Designing an antibody Fv against a bacterial C_GCAxxG_C_C family protein

The surface this antibody covers on its target, a bacterial C_GCAxxG_C_C family protein, consists of two helical stretches, the long loop between them and the N-terminus. It mixes charged side chains with valines, prolines and glycines. All structures and binding outcomes here are computed, not measured.

Target sequence: MTDRVQTAVALRGEKGYNCAQAVLAAYADLFGLDEPTALKIAEGFGTGMGGMGETCGALTAAYMLVGLMNATGSPDKAVRADTYKKVRELTRAFKNETGATLCRELKGEGGRPVVPCPVCIATAARLFEETMNRAGKAAKIKSID

Starting Fv: VH: QVQLQQPGTDLVKPGASVKLSCKASGYTFKVQDLHWVKQRPGQGLEWIGNITLYYGIKNQNEKFKNKATLTVDKSSSTAYMHLSSLTSEDSAVYYCAIQRRGLAYWGQGTTLTVSS VL: DIVMTQSQKFMSTSVGDRVSVTCKASQNIKNNVAWYQQKPGQSPKALIYSASKRYSGVPDRFTGSGSGTDFTLTISDVQSEDLTEYFCEQGYSKTSTFGGGTKLEIK

Predicted complex (target, then binder):
């Protein structure tokens, strides 16, 4: 695991951040987002969006990070299409590796989870890093031309 | 589907170390948790610990913290358990198991005999 | 550590009977119990997860029940192949523990 992936896992296990907070906070500084603000933004996404078992909080935090990396802060159809493409690719990879995107399916019914929360956090964080690294390489290639 | 391949037996001398292996195949998802369980002859089951096959994230029974070291080779989907400073108390069958809620899939176990 | 206690090490029963194996947790573990069957010389076989859910291929004569601290594995219409050993296991904490086991014997 990379240093930031390890940080995301530790934030959940040692500081009591929810899965969304753990992932968002681990990368927030790269985008000029202070940690208290990151925790506030991500608060409602824990346990599958307010405890409803919907989309995994670690995964939704990865979506927030893709937005922070890729969007301009103004509506732009081409940028939005590219952001959505990155989100879809990240989601497909997450589902392929874990088997689900919904918190209730990742935890399953009663008892021991199907995929433990630290593993979901590590996977979402790693997949965001891979998305970011590909985006950096693409930008570098364009600047050469 | 899920298959766990363990060596059948291992014979070692007291004071030595051994590295037990468990090769996992046929599972659908990369991020499976693998567990190790000890069973002495005529005794019950004793949980040693678990490890995530891809990430190496682990939890371990405190009783085994200085006895057993869990590692994984993700490229071969093989989990390892290193047992150190072997005594006759370490003579047991050692199982690996894949978690699907409970411990859904079990290897055949490795029978470790520690004998002079 | 969460202690799982199977107070009966041995139980006698007959083919066709109904028998209940009990397991008590040292603290509230909600429904975080699994049950395993182990025949002599074989690996454990998973029967029940989440206190009451059967794994695929497990006969419906095996029924799990209970919550909190008291859990039961019930075998209805006991078959000769069921006369073997049963273990409970908690998965509530990051670390797991097994009960001491209960061996069903012919009466």
């Amino acid at each position: 695991m990379t240093d930031r992936v390890q940080t995301a896992v530790a934030l959940r296990g040692e500081k009591g951040y929810n899965c969304a907070q753990a992932v968002l906070a681990a990368y927030a500084d790269l985008f000029g987002l202070d940690e208290p603000t990151a925790l506030k933004i991500a608060e409602g996404f824990g346990t599958g969006m307010g405890g409803m078992g919907e989309t995994c909080g670690a995964l939704t935090a990865a979506y927030m990070l893709v937005g922070l990396m890729n969007a301009t802060g103004s509506p732009d159809k081409a940028v939005r299409a590219d952001t959505y493409k990155k989100v879809r690719e990240l989601t497909r990879a997450f589902k392929n590796e874990t088997g689900a995107t919904l918190c209730r399916e990742l935890k399953g019914e009663g008892g021991r989870p199907v995929v433990p929360c630290p593993v979901c956090i590590a996977t979402a964080a790693r997949l965001f890093e891979e998305t970011m690294n590909r985006a950096g390489k693409a930008a570098k290639i364009k600047s050469i031309d | 589907q899920v298959q766990l391949q363990q060596p059948g037996t291992d014979l070692v001398k007291p004071g030595a170390s051994v590295k037990l292996s468990c090769k996992a195949s046929g599972y659908t998802f990369k991020v499976q948790d693998l567990h190790w369980v000890k069973q002495r002859p005529g005794q019950g089951l004793e949980w040693i610990g678990n490890i995530t096959l891809y990430y190496g994230i682990k939890n371990q029974n405190e009783k085994f913290k200085n006895k057993a070291t869990l590692t994984v080779d993700k490229s071969s989907s093989t989990a390892y358990m290193h047992l150190s400073s072997l005594t006759s108390e370490d003579s047991a069958v050692y199982y690996c198991a894949i978690q699907r809620r409970g411990l859904a899939y079990w290897g055949q176990g490795t029978t470790l005999t520690v004998s002079s | 550590d969460i202690v799982m206690t199977q107070s009966q090490k041995f139980m006698s029963t007959s083919v066709g009977d109904r028998v209940s194996v009990t397991c008590k947790a040292s603290q509230n573990i909600k429904n975080n119990v699994a049950w395993y069957q182990q025949k002599p010389g074989q690996s454990p076989k998973a029967l029940i997860y989440s206190a009451s859910k059967r794994y695929s291929g497990v006969p419906d004569r095996f029924t799990g029940s209970g919550s909190g601290t008291d859990f039961t594995l019930t075998i209805s219409d006991v078959q000769s192949e069921d006369l073997t050993e049963y273990f409970c296991e908690q998965g509530y904490s990051k670390t797991s523990t097994f009960g001491g086991g209960t061996k069903l014997e012919i009466k």

Numbering is sequential along each chain and follows no antibody scheme. Binder residues are marked VH or VL, and unmarked residues belong to the target. Each variant is built on and compared with the reference, the best design so far.

1. Q: Is the VH R101M/VL N31R variant predicted to be the better binder here? A: No, predicted comparable, so the reference stays. VH Met101 still rests against Val114 but lacks the arginine's hydrogen bond to the Glu109 backbone. VL Arg31 makes a main-chain hydrogen bond with Gly110, which the asparagine only grazes. Loss and gain may cancel.

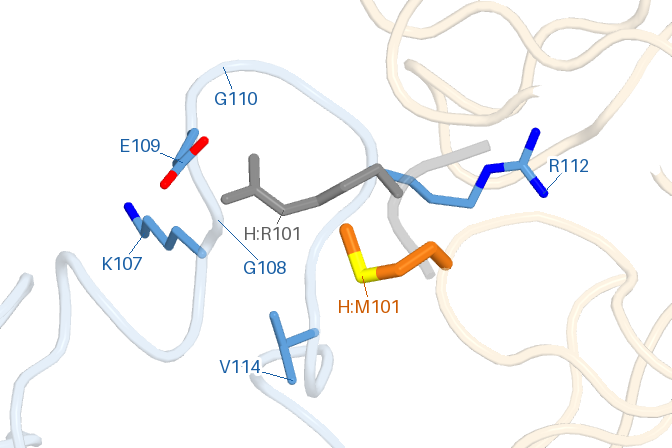
VH R101M near Glu109 and Val114, with the old side chain gray, the new one orange and target residues blue. In every panel, a dashed line is a polar contact in that particular model; the text counts only contacts that most of the models share.

2. Q: What's VH Y55E likely to do to binding? A: Likely diminish it, so the tyrosine stays. VH Tyr55 lies against Met1, Val119, Ala122 and Thr123 and hydrogen-bonds to Thr123 and Arg126. The variant cannot be placed reliably, but a charged glutamate is probably a poor substitute for a ring on this largely nonpolar patch.

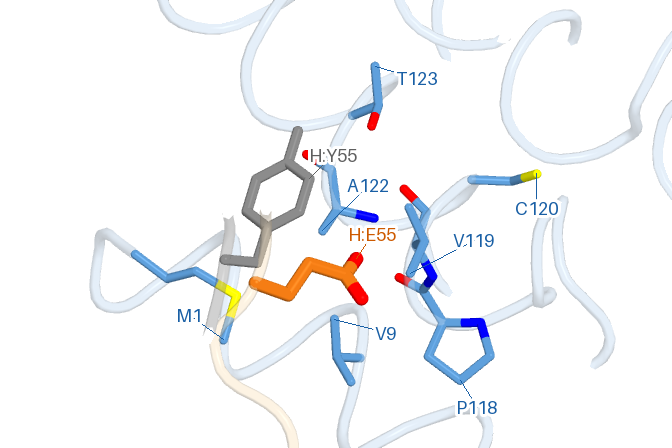
VH Y55E laid onto the reference pose, near Met1, Val119, Ala122 and Thr123.

3. Q: How would VL G91L change the interaction with the target? A: It is predicted to strengthen it, and this becomes the reference. VL Gly91 hardly reaches Arg112, whereas the backbones of VL Leu91, VL Tyr92 and VL Ser93 now all hydrogen-bond to it. VH Gln99 loses contacts with Arg112 and Pro113, and VL Asn32 its bond to Gly111. Since the new bonds use the binder's backbone, leucine may help by shaping a loop that glycine leaves flexible.

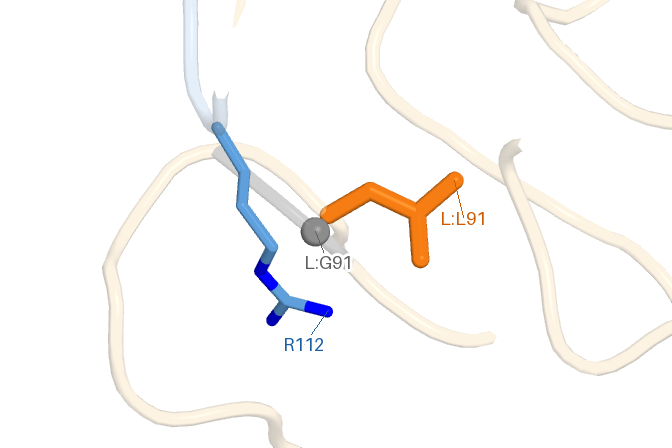
VL G91L beside Arg112, with the earlier binder laid onto the new pose.

4. Q: VH V31I/Y55S: keep or toss, binding-wise? A: Toss; predicted binding worsens greatly. In the reference, VH Val31 touches Thr98 and Val119, and VH Tyr55 covers the patch around Ala122. Losing the ring is a plausible cause, but the variant has no trustworthy pose, and the bulkier isoleucine may also contribute.

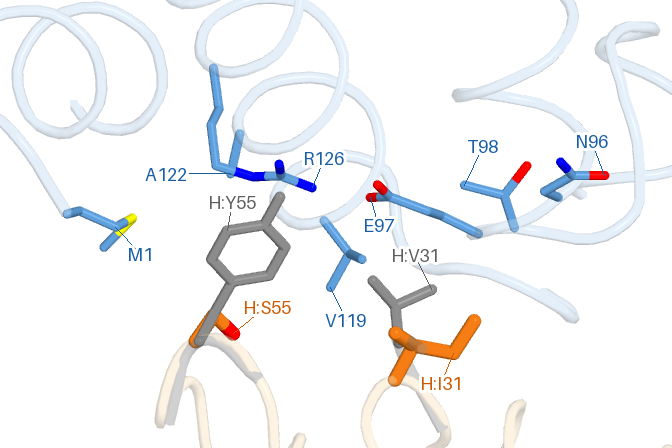
VH V31I/Y55S laid onto the reference pose, near Met1, Thr98, Val119 and Ala122.

5. Q: Is the VH F29Y/G102I variant predicted to be the better binder here? A: Yes, predicted far better, and both substitutions carry forward. VH Phe29 only brushes Asn96 and Glu97 in the reference, while VH Tyr29 settles against Glu97, Thr98 and Gly99. Packing also appears at Pro116, Arg112 and Met1, though VL Tyr92 and VL Ser93 give up contacts. VH position 102 has no steady target contact before or after, but an indirect contribution remains possible.

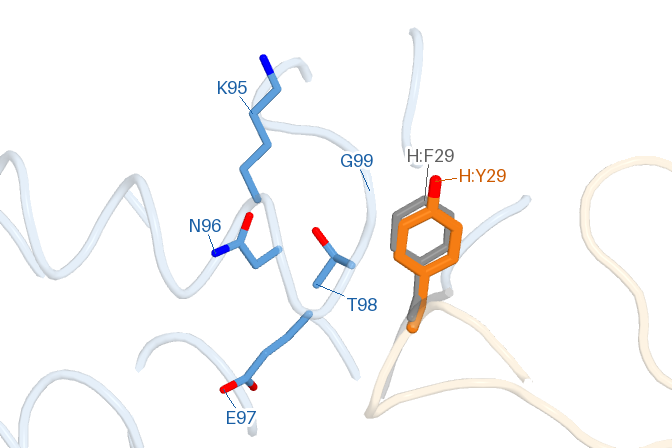
VH F29Y beside Asn96, Glu97, Thr98 and Gly99.

6. Q: What's VH N50Q likely to do to binding? A: Likely enhance it, so it joins the reference. VH Asn50 makes no lasting contact, while the longer glutamine just reaches Arg112 and Pro116. VL Asn32 also regains its hydrogen bond to the Gly111 backbone. These small changes only partly explain the gain.

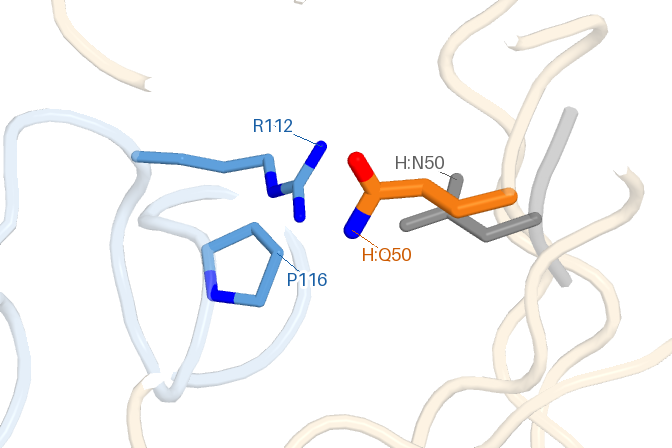
VH N50Q near Arg112 and Pro116.

7. Q: How would VH H35Y change the interaction with the target? A: It likely wouldn't change it, and the reference stands. VH His35 sits against Arg112, which the tyrosine only skims. Meanwhile, VH Arg100 gains a hydrogen bond to the Thr98 backbone and contact with Val114, perhaps compensating.

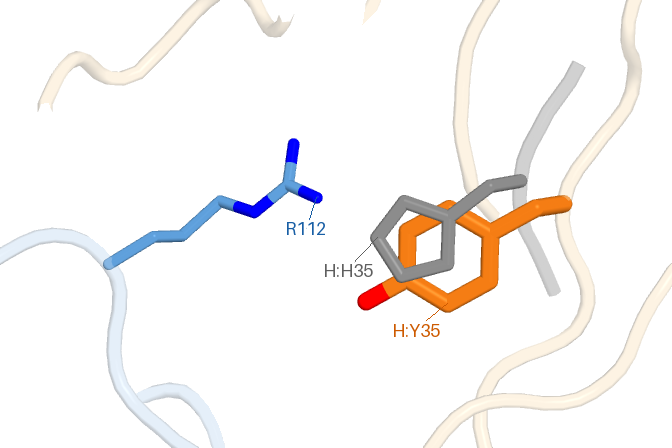
VH H35Y beside Arg112.

8. Q: VH K30Y: keep or toss, binding-wise? A: Toss; modelled binding worsens sharply. VH Lys30 holds Glu97 through packing, a salt bridge and a main-chain hydrogen bond, while the uncharged tyrosine finds no stable contact. The bonds from VH Val31 to Glu97 and VH Gln99 to Arg112 also vanish, suggesting that the charge pair helps seat the binder.

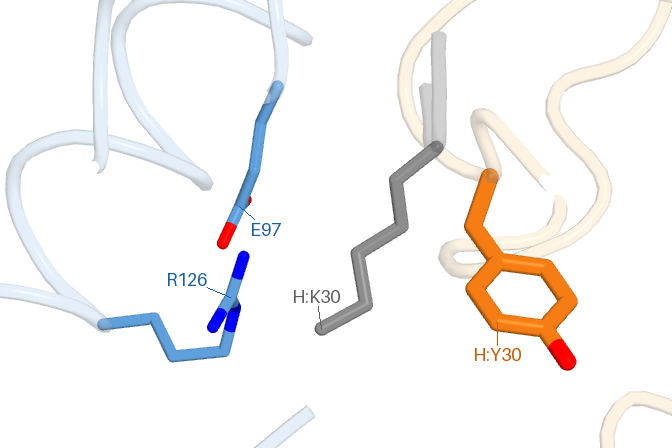
VH K30Y near Glu97 and Arg126.

9. Q: Is the VH R101K variant predicted to be the better binder here? A: No, predicted comparable, so arginine stays. In this reference VH Arg101 merely grazes Glu109, and lysine makes no persistent contact. With the charge preserved, there is probably little to lose.

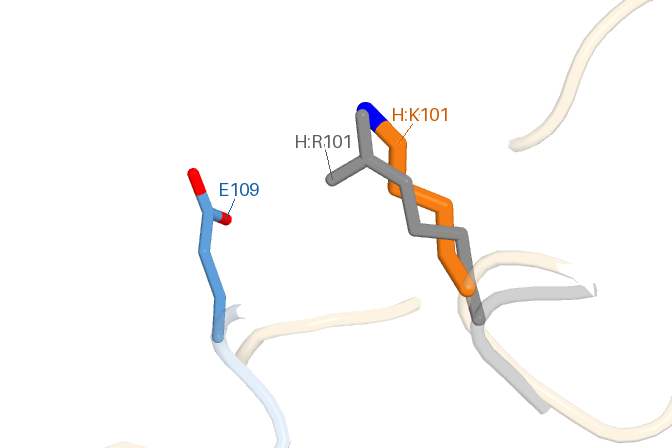
VH R101K near Glu109.

10. Q: What's VH Y29S/I57T likely to do to binding? A: Likely diminish it greatly, so neither is kept. VH Tyr29 covers Glu97 through Gly99, and VH Ile57 meets Met1, Pro118 and Val119. No dependable pose emerges for the variant. Smaller, polar side chains presumably cover both patches poorly, but their effects cannot be separated.

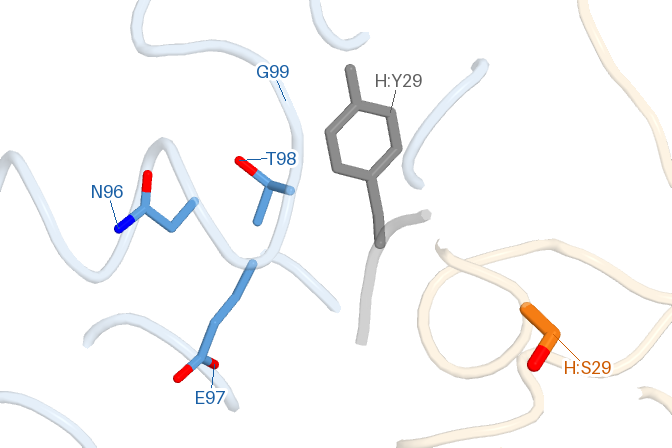
VH Y29S laid onto the reference pose, near Glu97, Thr98 and Gly99.

11. Q: How would VH H35D/Y54F change the interaction with the target? A: It is expected to strengthen it, and both enter the reference. VH Phe54 leans on Arg126 as the tyrosine does, so the hydroxyl seems dispensable. VH Asp35 touches Arg112 less than histidine does, though its negative charge may suit that neighbour. VH Arg100 bonds to the Thr98 backbone and, with VH Arg101, gains contact with Val114, while losses include the salt bridge from VL Glu89 to Arg112. Neither substitution can be credited alone.

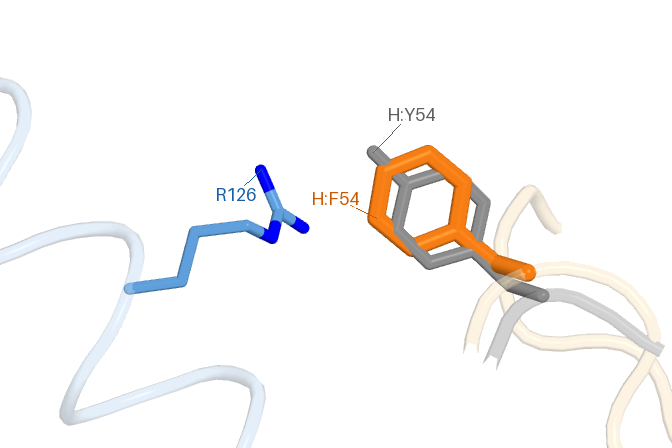
VH Y54F beside Arg126.

12. Q: VH V31T/D33W: keep or toss, binding-wise? A: Toss; computed binding is much worse. VH Thr31 still bonds to the Glu97 backbone but lacks valine's contact with Thr98. VH Trp33 keeps the aspartate's contact with Pro116 and adds Val119 and a bond to the Val114 backbone. However, VH Tyr29 loses its packing from Glu97 through Gly99, so the large indole may be shifting the loop.

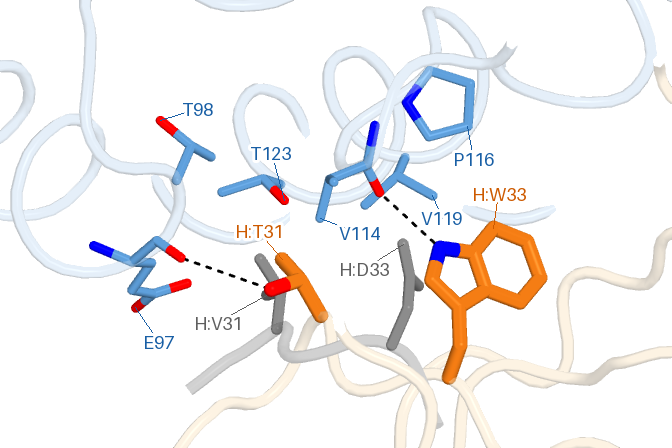
VH V31T/D33W among Glu97, Thr98, Val114, Pro116 and Val119.

13. Q: Is the VH Y29T variant predicted to be the better binder here? A: No, predicted far worse, and it is dropped. Threonine trades the ring's broad packing for a hydrogen bond to the Glu97 backbone. VH Lys30 loses its salt bridge to Glu97, and VH Val31 its main-chain bond there, although contacts appear at Arg126 and Arg112. The ring seems to hold its neighbours in place.

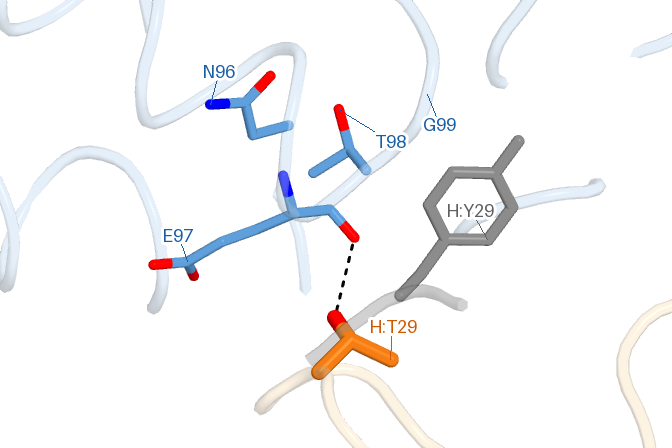
VH Y29T beside Glu97, Thr98 and Gly99.

14. Q: What's VH Y55K/R101Y likely to do to binding? A: Likely diminish it severely, leaving the reference unchanged. VH Tyr55 spans the patch around Ala122 and VH Arg101 touches Val114, but the variant's own contacts are uncertain. Since VH position 101 tolerates other substitutions, the missing ring at VH position 55 is the likelier cause, though this pair cannot prove it.

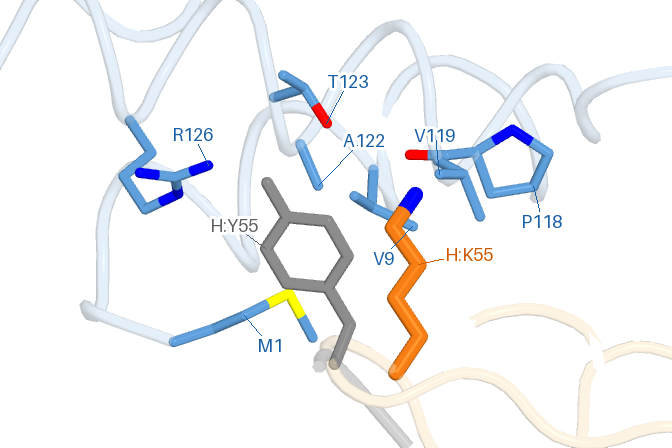
VH Y55K laid onto the reference pose, near Met1, Ala122, Thr123 and Arg126.

15. Q: How would VH Y29F change the interaction with the target? A: It is predicted to weaken it, so tyrosine remains. Both rings lie against Glu97, Thr98 and Gly99. This isolates a benefit from the hydroxyl, which the contacts do not explain.

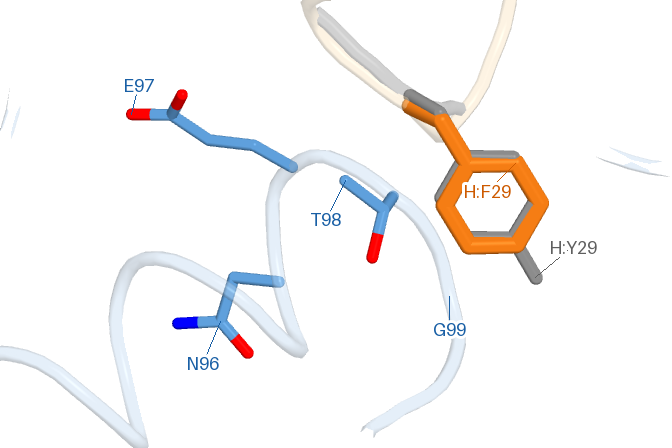
VH Y29F beside Glu97, Thr98 and Gly99.

16. Q: VH I57K: keep or toss, binding-wise? A: Toss; predicted binding falls steeply. VH Ile57 nestles against Met1, Pro118 and Val119, all nonpolar. The lysine variant yields no convincing pose, plausibly because burying a charge there is costly.

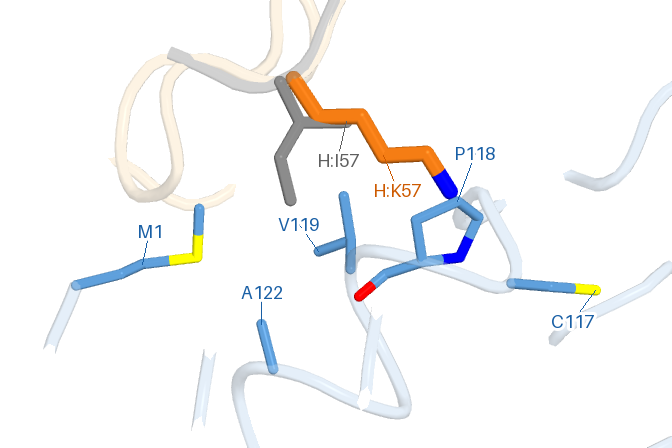
VH I57K laid onto the reference pose, near Met1, Pro118 and Val119.

The best design overall is variant 11, which carries VH F29Y/H35D/N50Q/Y54F/G102I and VL G91L. It is predicted to bind far better than the start, and its interface is modelled with confidence.

Final Fv: VH: QVQLQQPGTDLVKPGASVKLSCKASGYTYKVQDLDWVKQRPGQGLEWIGQITLFYGIKNQNEKFKNKATLTVDKSSSTAYMHLSSLTSEDSAVYYCAIQRRILAYWGQGTTLTVSS VL: DIVMTQSQKFMSTSVGDRVSVTCKASQNIKNNVAWYQQKPGQSPKALIYSASKRYSGVPDRFTGSGSGTDFTLTISDVQSEDLTEYFCEQLYSKTSTFGGGTKLEIK

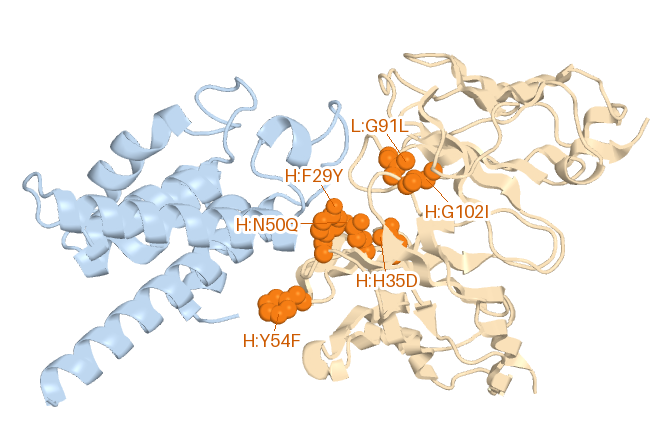
The final complex, with the target pale blue, the binder pale orange and side chains that differ from the start as orange spheres.

For this target, the predictions favor a binder that holds three areas together. Around Glu97, they favor tyrosine at VH 29 and a salt-bridging lysine at VH 30, with valine retained at VH 31. On the patch formed by Met1 and the helix from Pro118 to Arg126, they favor tyrosine at VH 55 and nonpolar isoleucine at VH 57, while a ring at VH 54 rests on Arg126. At Arg112, they favor leucine over glycine at VL 91, where the binder's backbone supplies hydrogen bonds, and glutamine over asparagine at VH 50. VH 101 appears more forgiving.

The predictions disfavor small side chains at VH 29, losing the charge pair at VH 30, and charged or small polar residues at VH 55 and VH 57. They also caution against a bulky VH 33 paired with a polar VH 31, where new local contacts come at the expense of packing around Glu97.